# Interface mutations in a minibinder against a bacterial response regulator

Target, a bacterial two-component system response regulator: MKKILVADDEANIRLLLEEVLGEEGYQVTTVATGREALRRILKEQFDLLIFDIKMPEMNGLEVVEKIRELKKTTPVIICSAYKHLQDDYVVGTSDIAAYITKPVNLAELREKVKTVLDGGNPA

Starting design, a 72-residue minibinder: QEEEEEEENALFIRLLGRAIRELRRFIRRRPSGPEARRKYRELVRAAREVLSPSYFRDFARLLRRVKDRYLQ

Backbone model:
């Protein structure tokens, strides 16, 4: 069973993603802040991380930077309201497996999550 | 047309997230089976008046998953 960590400061989004991804057969853990996400990543193993960028205490890109510094290679999907995220040069070089623009399209979410998890994380 | 789909999806996501949260909050009170089914029907009925048929179908299915998990 694949384990997914979702970090998003909106409670309704956390609950929605938990239900949708749970329907697909994944084990989903949700957290509300980037700092809590980092804490969980250091204590548990996840097969995929899904981060909002805008979160209190530590934004999602900061979490990615920190876990990569610690040699964690877990794939990351960024889920953000920024509509041109994939075209952003700086974000495109941040070692991100996929991008999803909010409000989330559930078909896109399912497809991208499956693609990333099926491609596997060789590390 | 793309803007219209984006607006419909945004409404769908907002309503579904609120409904899941509300149903989960209700379930934490340990309602009876009939009470849980009634709450589910209330949430679904409200969404039917607002969502297009395809979005409504997804809404009802995902919300039913929450109810069925509780009842089983």
């Amino acid at each position: 069973m694949k384990k997914i960590l979702v970090a998003d400061d909106e409670a309704n989004i956390r609950l929605l993603l938990e239900e949708v991804l749970g329907e697909e057969g994944y084990q989903v853990t949700t957290v509300a802040t980037g700092r809590e996400a980092l804490r969980r990543i250091l204590k548990e193993q996840f097969d995929l991380l899904i981060f909002d960028i805008k979160m209190p205490e530590m934004n999602g890109l900061e979490v990615v930077e920190k876990i990569r510094e610690l040699k964690k290679t877990t794939p990351v999907i960024i889920c953000s309201a920024y509509k041109h995220l994939q075209d952003d040069y700086v974000v495109g070089t941040s070692d991100i497996a996929a991008y999803i623009t909010k409000p989330v399209n559930l078909a896109e979410l399912r497809e991208k999550v499956k693609t990333v998890l099926d491609g596997g994380n060789p590390a | 047309q793309e803007e219209e789909e984006e607006e419909e999806n945004a409404l769908f996501i907002r309503l579904l997230g609120r409904a899941i949260r509300e149903l989960r909050r209700f379930i934490r009170r340990r309602p009876s089976g009939p009470e849980a089914r009634r709450k589910y029907r209330e949430l679904v009925r409200a969404a039917r008046e607002v969502l297009s048929p395809s979005y409504f179908r997804d809404f009802a299915r995902l919300l039913r998953r929450v109810k069925d998990r509780y009842l089983q």

The site centers on a target helix that presents the hydrophobic L15, L16 and V20 beside the acidic E18, E19 and E23. Next to it lie the target loop P103–N105 and the adjoining L106. Helix 1 of the binder runs from this loop along the target helix, while helix 3 meets the target around E19 and E23.

All structures and binding changes described here come from computation, not from experiment. Each round mutates the best design so far, called the parent.

## The hydrophobic and acidic face of the target helix

Round 1 makes L62K in binder helix 3, where the leucine rests against target V20 and E23. The mutation is predicted to be strongly unfavorable for binding, and the starting design remains the parent. The variant cannot be placed reliably on the target, so its contacts are unknown. Lysine could in principle pair with target E23, but it probably makes a poor substitute for a nonpolar side chain covering target V20.

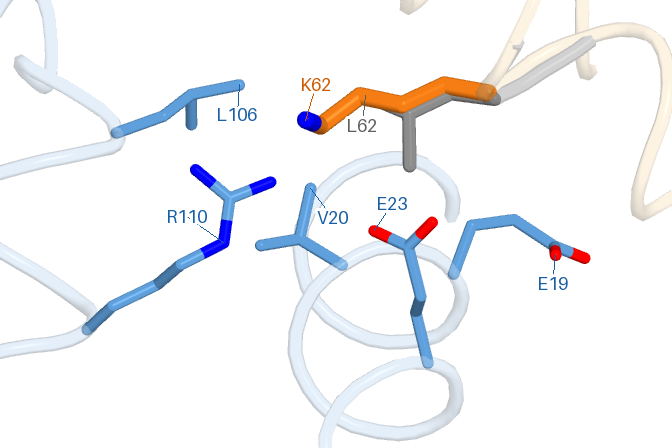
L62K overlaid on the parent's pose, with the old side chain in gray, the new one in orange and target E19, V20, E23, L106 and R110 in blue. Dashes in these pictures mark polar contacts in a single prediction; only those that persist from model to model count as bonds in the text.

Round 2 introduces I20R in helix 1, replacing an isoleucine that touches target L15 and E19. After this mutation, the binder is expected to hold the target far more loosely than the parent does, and the change is dropped. No dependable bound structure emerges. The nearby target glutamates might seem to invite arginine, but the position appears to need compact hydrophobic packing more than another charge.

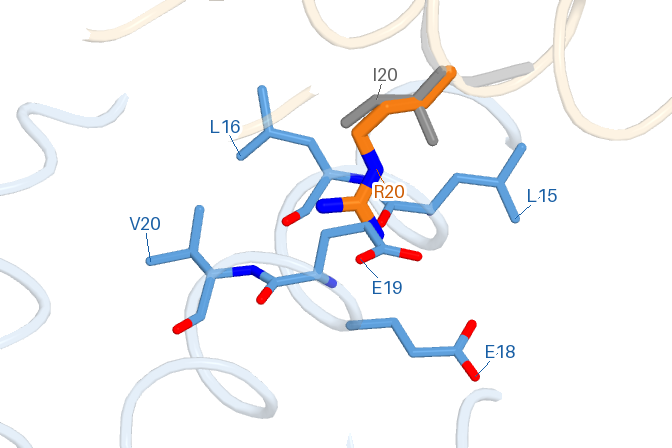
I20R superposed on the parent's pose, near target L15, L16, E18, E19 and V20.

Round 3 tests I20W at the same contact with target L15 and E19. Swapped into the parent, tryptophan severely impairs predicted binding, so isoleucine stays. The binding geometry is again uncertain. Since tryptophan is largely nonpolar, hydrophobicity alone seems insufficient here, and the broad indole ring may not fit between the two helices.

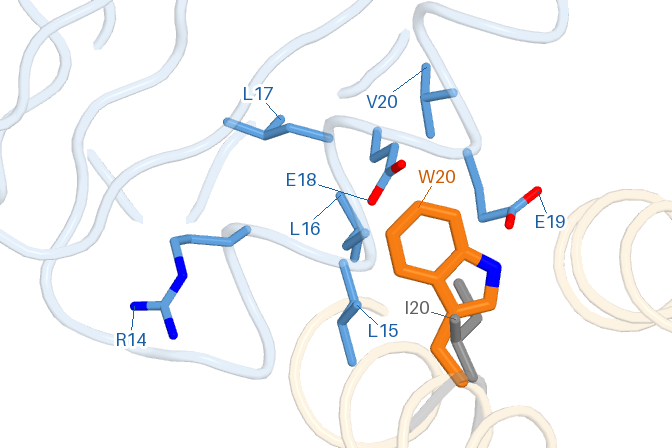
I20W overlaid on the parent's pose, alongside target residues R14 through V20.

Round 4 combines R18K in helix 1 with R65E in helix 3. Binder R18 only grazes target N12, whereas binder R65 forms a salt bridge with target E19, hydrogen-bonds to the backbone of target G22 and lies against target G22 and E23. The computed effect is a sharp reduction in binding, and neither mutation is kept. The model finds no convincing arrangement for the complex. Placing a glutamate among target glutamates is the likelier cause, although the two mutations are not tested separately.

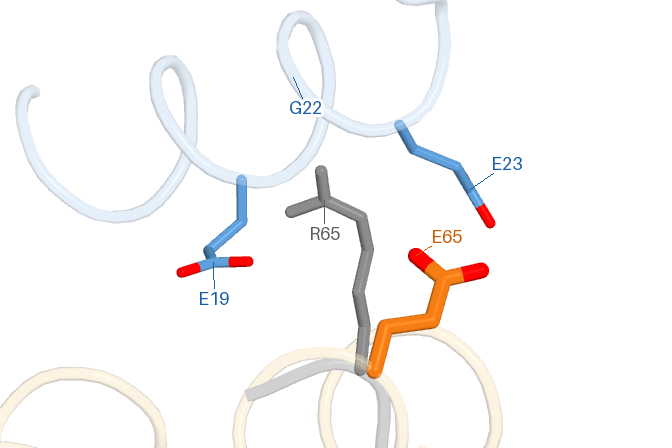
R65E superposed on the parent's pose, with target E19, G22 and E23.

## Helix 1 and the target loop

Round 5 makes N9D, altering a helix 1 asparagine that hydrogen-bonds to the backbone of target V104. The mutation is highly unfavorable for modelled binding and is discarded. There is no trustworthy structure to inspect, but the chemistry suggests a reason. Aspartate has nearly the same shape as asparagine, yet it lacks the amide that can donate a hydrogen bond to a backbone carbonyl.

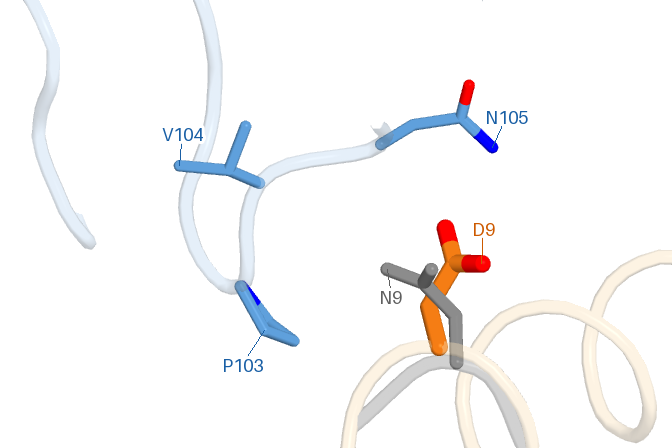
N9D overlaid on the parent's pose, beside target P103, V104 and N105.

Round 6 introduces F12L in helix 1, where the aromatic ring lies against target L106. With leucine in its place, the binder is predicted to grip the target much more weakly than the parent does, and phenylalanine is retained. The new contacts cannot be assigned with confidence. A smaller side chain may fail to reach or cover target L106 as the ring does.

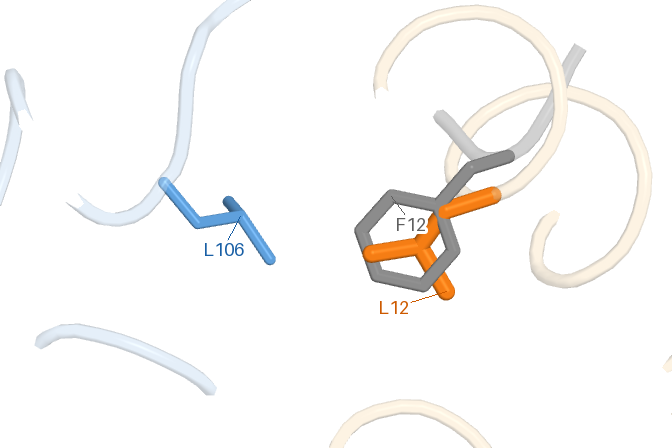
F12L with target L106.

Round 7 pairs I13S with R21D, both in helix 1. Binder I13 nestles among target L16, V104 and L106, and binder R21 leans on target L15. Introduced into the parent, the pair greatly impairs computed binding and is set aside. No well-defined complex is obtained. Serine would remove nonpolar surface linking the target's helix and loop, and aspartate would add negative charge near an acidic site, so either or both could be responsible.

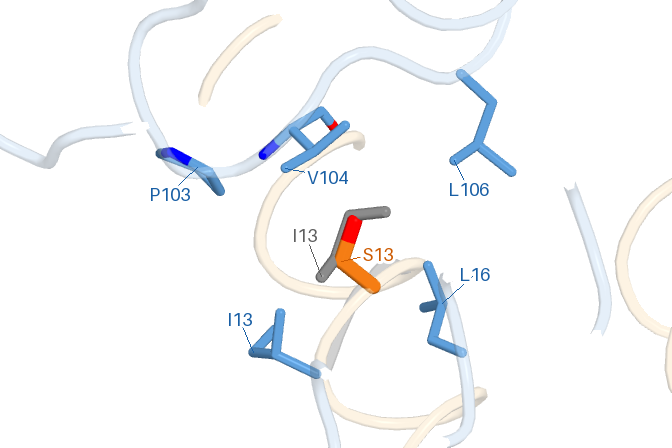
I13S superposed on the parent's pose, among target I13, L16, P103, V104 and L106.

Round 8 combines I13A and L16F in helix 1. The isoleucine contacts target L16, V104 and L106, while binder L16 meets the target's own L16. The net effect is to reduce predicted binding, and the parent is unchanged. Alanine only brushes target N12 and L16, and the phenylalanine touches target L16 and E19. Binder N9 trades its hydrogen bond for packing against target P103 and V104, binder F12 gains contact with target L16, and binder R24 loses target L15 and E18. Removing bulk at one turn and adding it at the next may shift the helix, but the share due to each mutation is unknown.

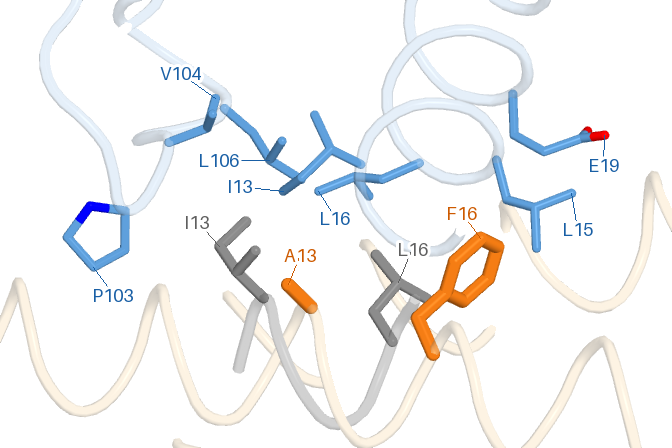
I13A and L16F, with target residues including L16, E19, V104 and L106.

Round 9 makes A10I, enlarging a helix 1 residue that sits against target P103. The mutation is computed to be unfavorable for binding and is not carried forward. Isoleucine still meets the proline, and binder E6, F12 and I13 gain contacts with target P103, L16 and N12, respectively. However, binder I13 leaves target V104 and L106, and binder L16 parts from target L16. The larger side chain probably wedges the helix away from its hydrophobic seat.

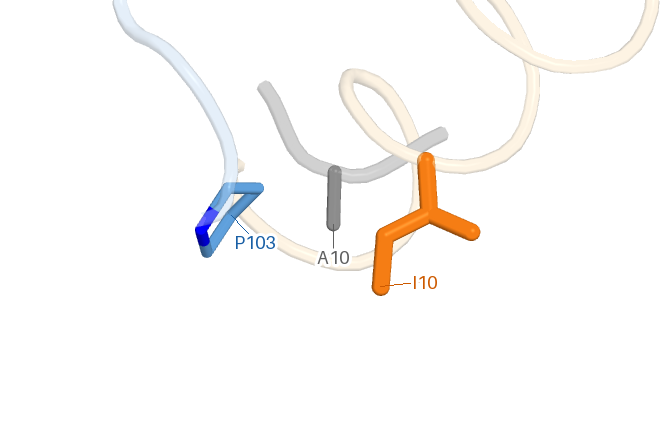
A10I beside target P103.

## The rim of the interface and the contacts around target E19

Round 10 introduces R14Q in helix 1, at an arginine with no persistent target contact. After the mutation, the binder is predicted to hold the target more tightly than the parent does, and this variant becomes the parent. Glutamine makes no lasting contact either, so the contacts do not explain the gain. An indirect effect on the binder's helix or charge distribution is possible.

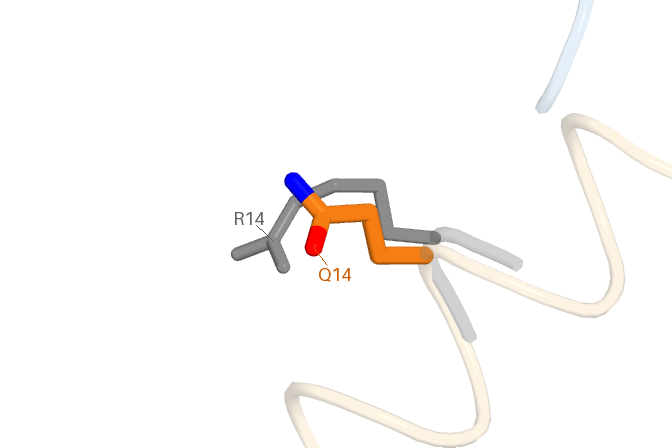
R14Q, with no target residue near enough to be drawn.

Round 11 combines Q1G at the binder's N-terminus with V66I in helix 3. The glutamine has no regular partner on the target, and the valine rests on target E19. Placed in the parent, the two mutations boost modelled binding, and both are carried forward with R14Q. Binder G1 remains unengaged, while binder I66 keeps the contact with target E19. The extra carbon of isoleucine may improve packing along the glutamate side chain, but neither mutation can be credited alone.

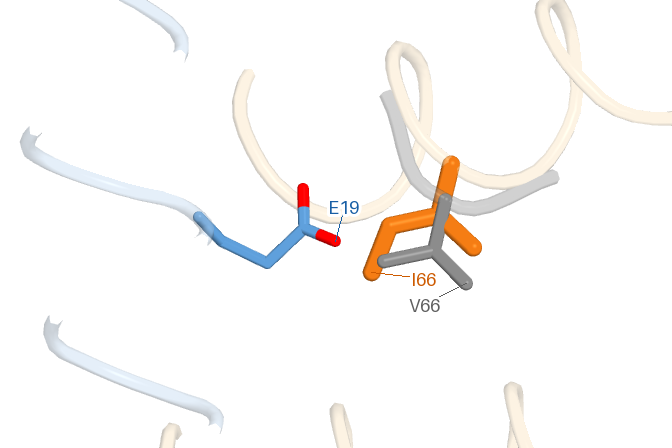
V66I next to target E19.

Round 12 pairs I20F in helix 1 with R65S in helix 3. In the current parent, binder I20 touches target L15, L16 and E19, and binder R65 pairs with target E19, hydrogen-bonds to the target G22 backbone and contacts target E23. The predicted result is a large drop in binding, and the parent stands. Phenylalanine keeps the isoleucine's partners, but serine makes no consistent contact. Binder A10 also loses target P103, and binder R21 no longer lies against target N12 and L15. Loss of the arginine's interactions is a plausible cause, consistent with round 4, though a ring at position 20 may also displace helix 1, consistent with round 3.

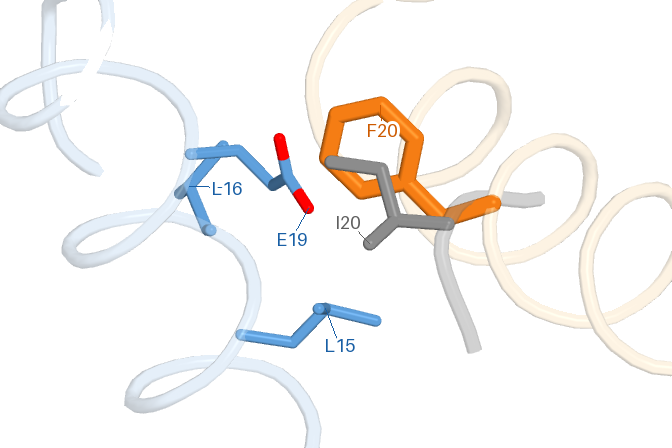
I20F with target L15, L16 and E19.

Round 13 makes R21G in helix 1, removing a side chain that now hydrogen-bonds to target N12 and lies across target N12 and L15. The mutation is predicted to be favorable for binding and is added to the parent. Glycine makes only glancing contact with those residues. The contacts do not account for the improvement, particularly as glycine usually destabilizes a helix. The long arginine may crowd this edge, or cost more to immobilize and desolvate than its interactions return. R21D in round 7 also removes it, but adds a negative charge and comes with I13S.

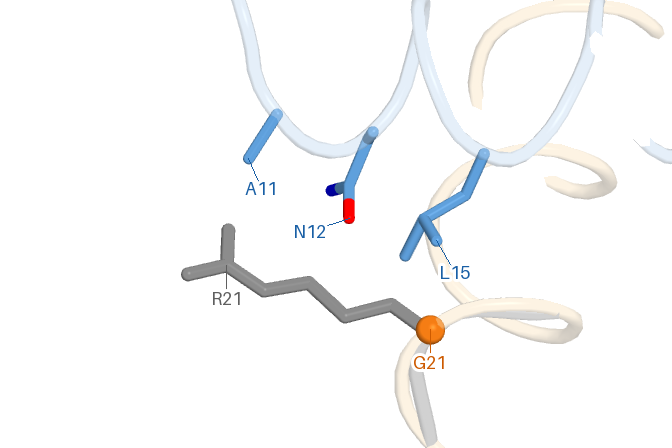
R21G near target A11, N12 and L15.

Round 14 tests R18Q, at the helix 1 arginine that skims target N12. With this mutation, the binder is expected to hold the target about as tightly as the parent does, and the parent keeps its arginine. Glutamine touches target N12 just as lightly, which suggests that the charge here contributes little. This tolerance also points toward R65E as the main problem in round 4.

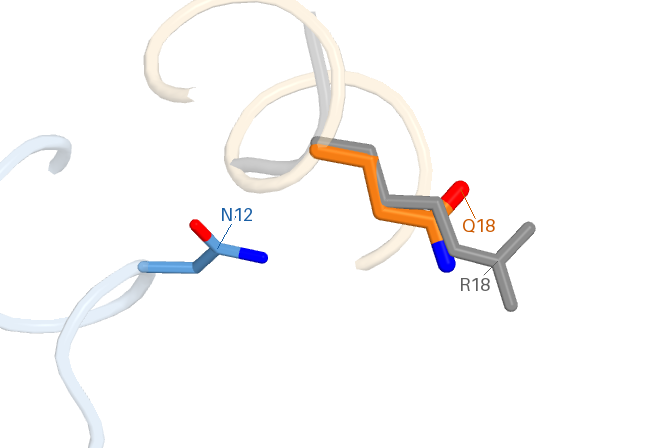
R18Q beside target N12.

## The inner face of helix 1

Round 15 introduces L16M, where the binder's leucine meets target L16. Substituted into the parent, methionine impairs computed binding and is not adopted. It still touches target L16, but binder L62 in helix 3 loses its contact with target E23. The branched leucine may support the packing of the interface better than a longer, more flexible side chain.

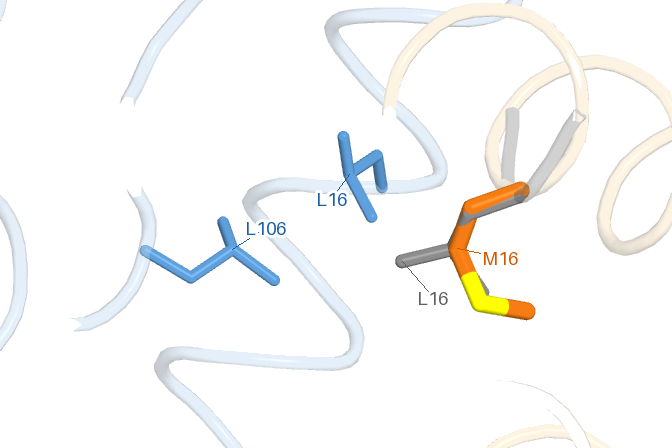
L16M with target L16 and L106.

Round 16 combines I13N with L16M. In the parent, binder I13 contacts target L16, P103, V104 and L106, and binder L16 contacts target L16. Together the mutations reduce predicted binding, and both are dropped. Asparagine stays against target P103 and V104 and hydrogen-bonds to the latter's backbone, but gives up target L16 and L106. Methionine keeps target L16, binder I20 loses it, and binder E6 gains a salt bridge with target K83. The new polar contacts apparently do not make up for the altered packing, although L16M is unfavorable by itself and the cost of I13N remains uncertain.

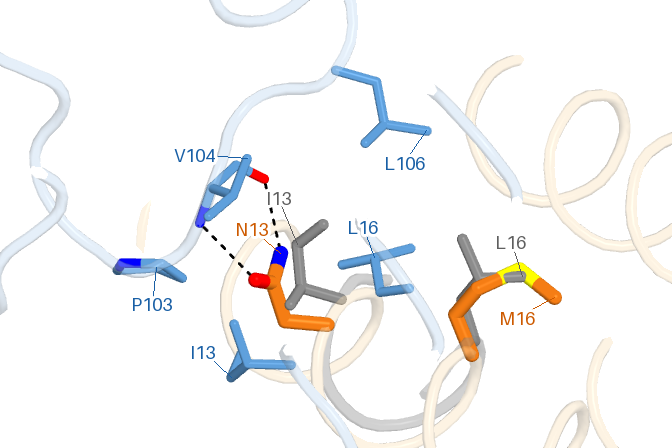
I13N and L16M among target I13, L16, P103, V104 and L106.

Round 17 pairs N9Q with R18Q. Binder N9 hydrogen-bonds to the backbone of target P103 and V104 in this parent, and binder R18 lies at the fringe of target N12. The combination is strongly unfavorable for modelled binding, and the parent is retained. Binder Q9 keeps the bond to target P103, adds one to target N105 and lies along the loop, but loses the bond to target V104. Binder Q18 still only grazes target N12, binder E6 pairs with target K83, and binder I13 loses target P103. Because R18Q alone is neutral, N9Q is the likely cause. Its extra methylene may carry the amide beyond the position that best matches the loop backbone.

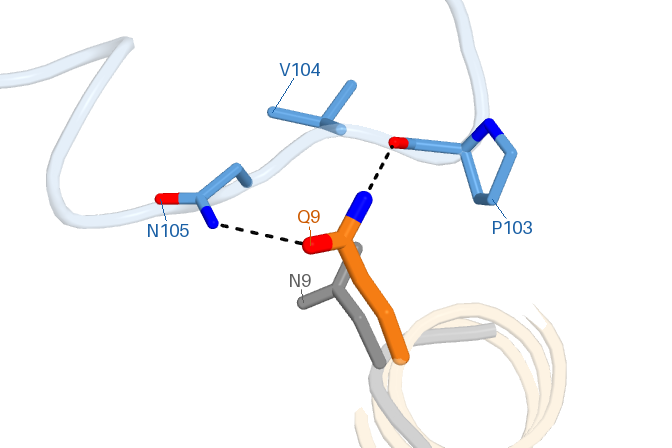
N9Q alongside target P103, V104 and N105.

## The complete interface

The best design is the parent established in round 13. It carries Q1G, R14Q, R21G and V66I, has a confidently modelled interface and is predicted to bind far better than the starting design.

Final design: GEEEEEEENALFIQLLGRAIGELRRFIRRRPSGPEARRKYRELVRAAREVLSPSYFRDFARLLRRIKDRYLQ

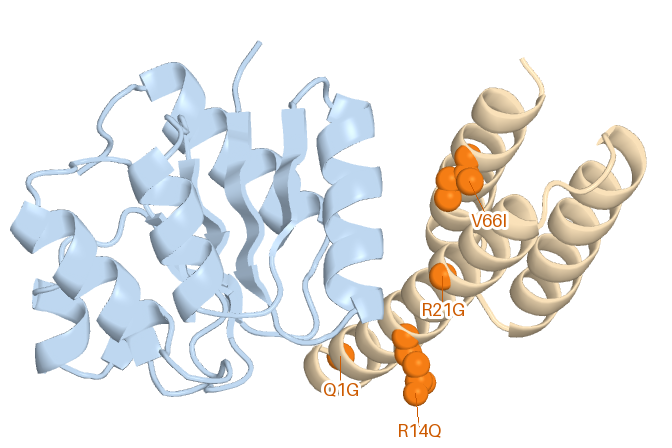
The final complex, with the target in pale blue, the binder in pale orange and the side chains that differ from the start as orange spheres.

At the target loop, the predictions favor a binder with a short, neutral amide at position 9 to hydrogen-bond to the backbone, and a small residue at position 10 against target P103. Across target L15, L16 and L106, they favor closely fitted hydrophobic side chains: an aromatic ring at binder position 12 and branched aliphatic residues at 13, 16 and 20. Helix 3 extends this packing toward target E19, V20 and E23 with leucine at 62 and isoleucine at 66. Around that core, binder R24, R61, R65 and R69 pair with target E18, E19 and E23, although only R65 is varied, and never alone.

The predictions argue against charge at binder positions 9, 20 and 62, extra bulk at 9, 10 and 20, and even conservative replacement of F12 or L16. Paired mutations also caution against small or polar residues at 13 and against losing the arginine at 65. The favored design preserves the core and its salt bridges while shedding the peripheral arginines at binder positions 14 and 21.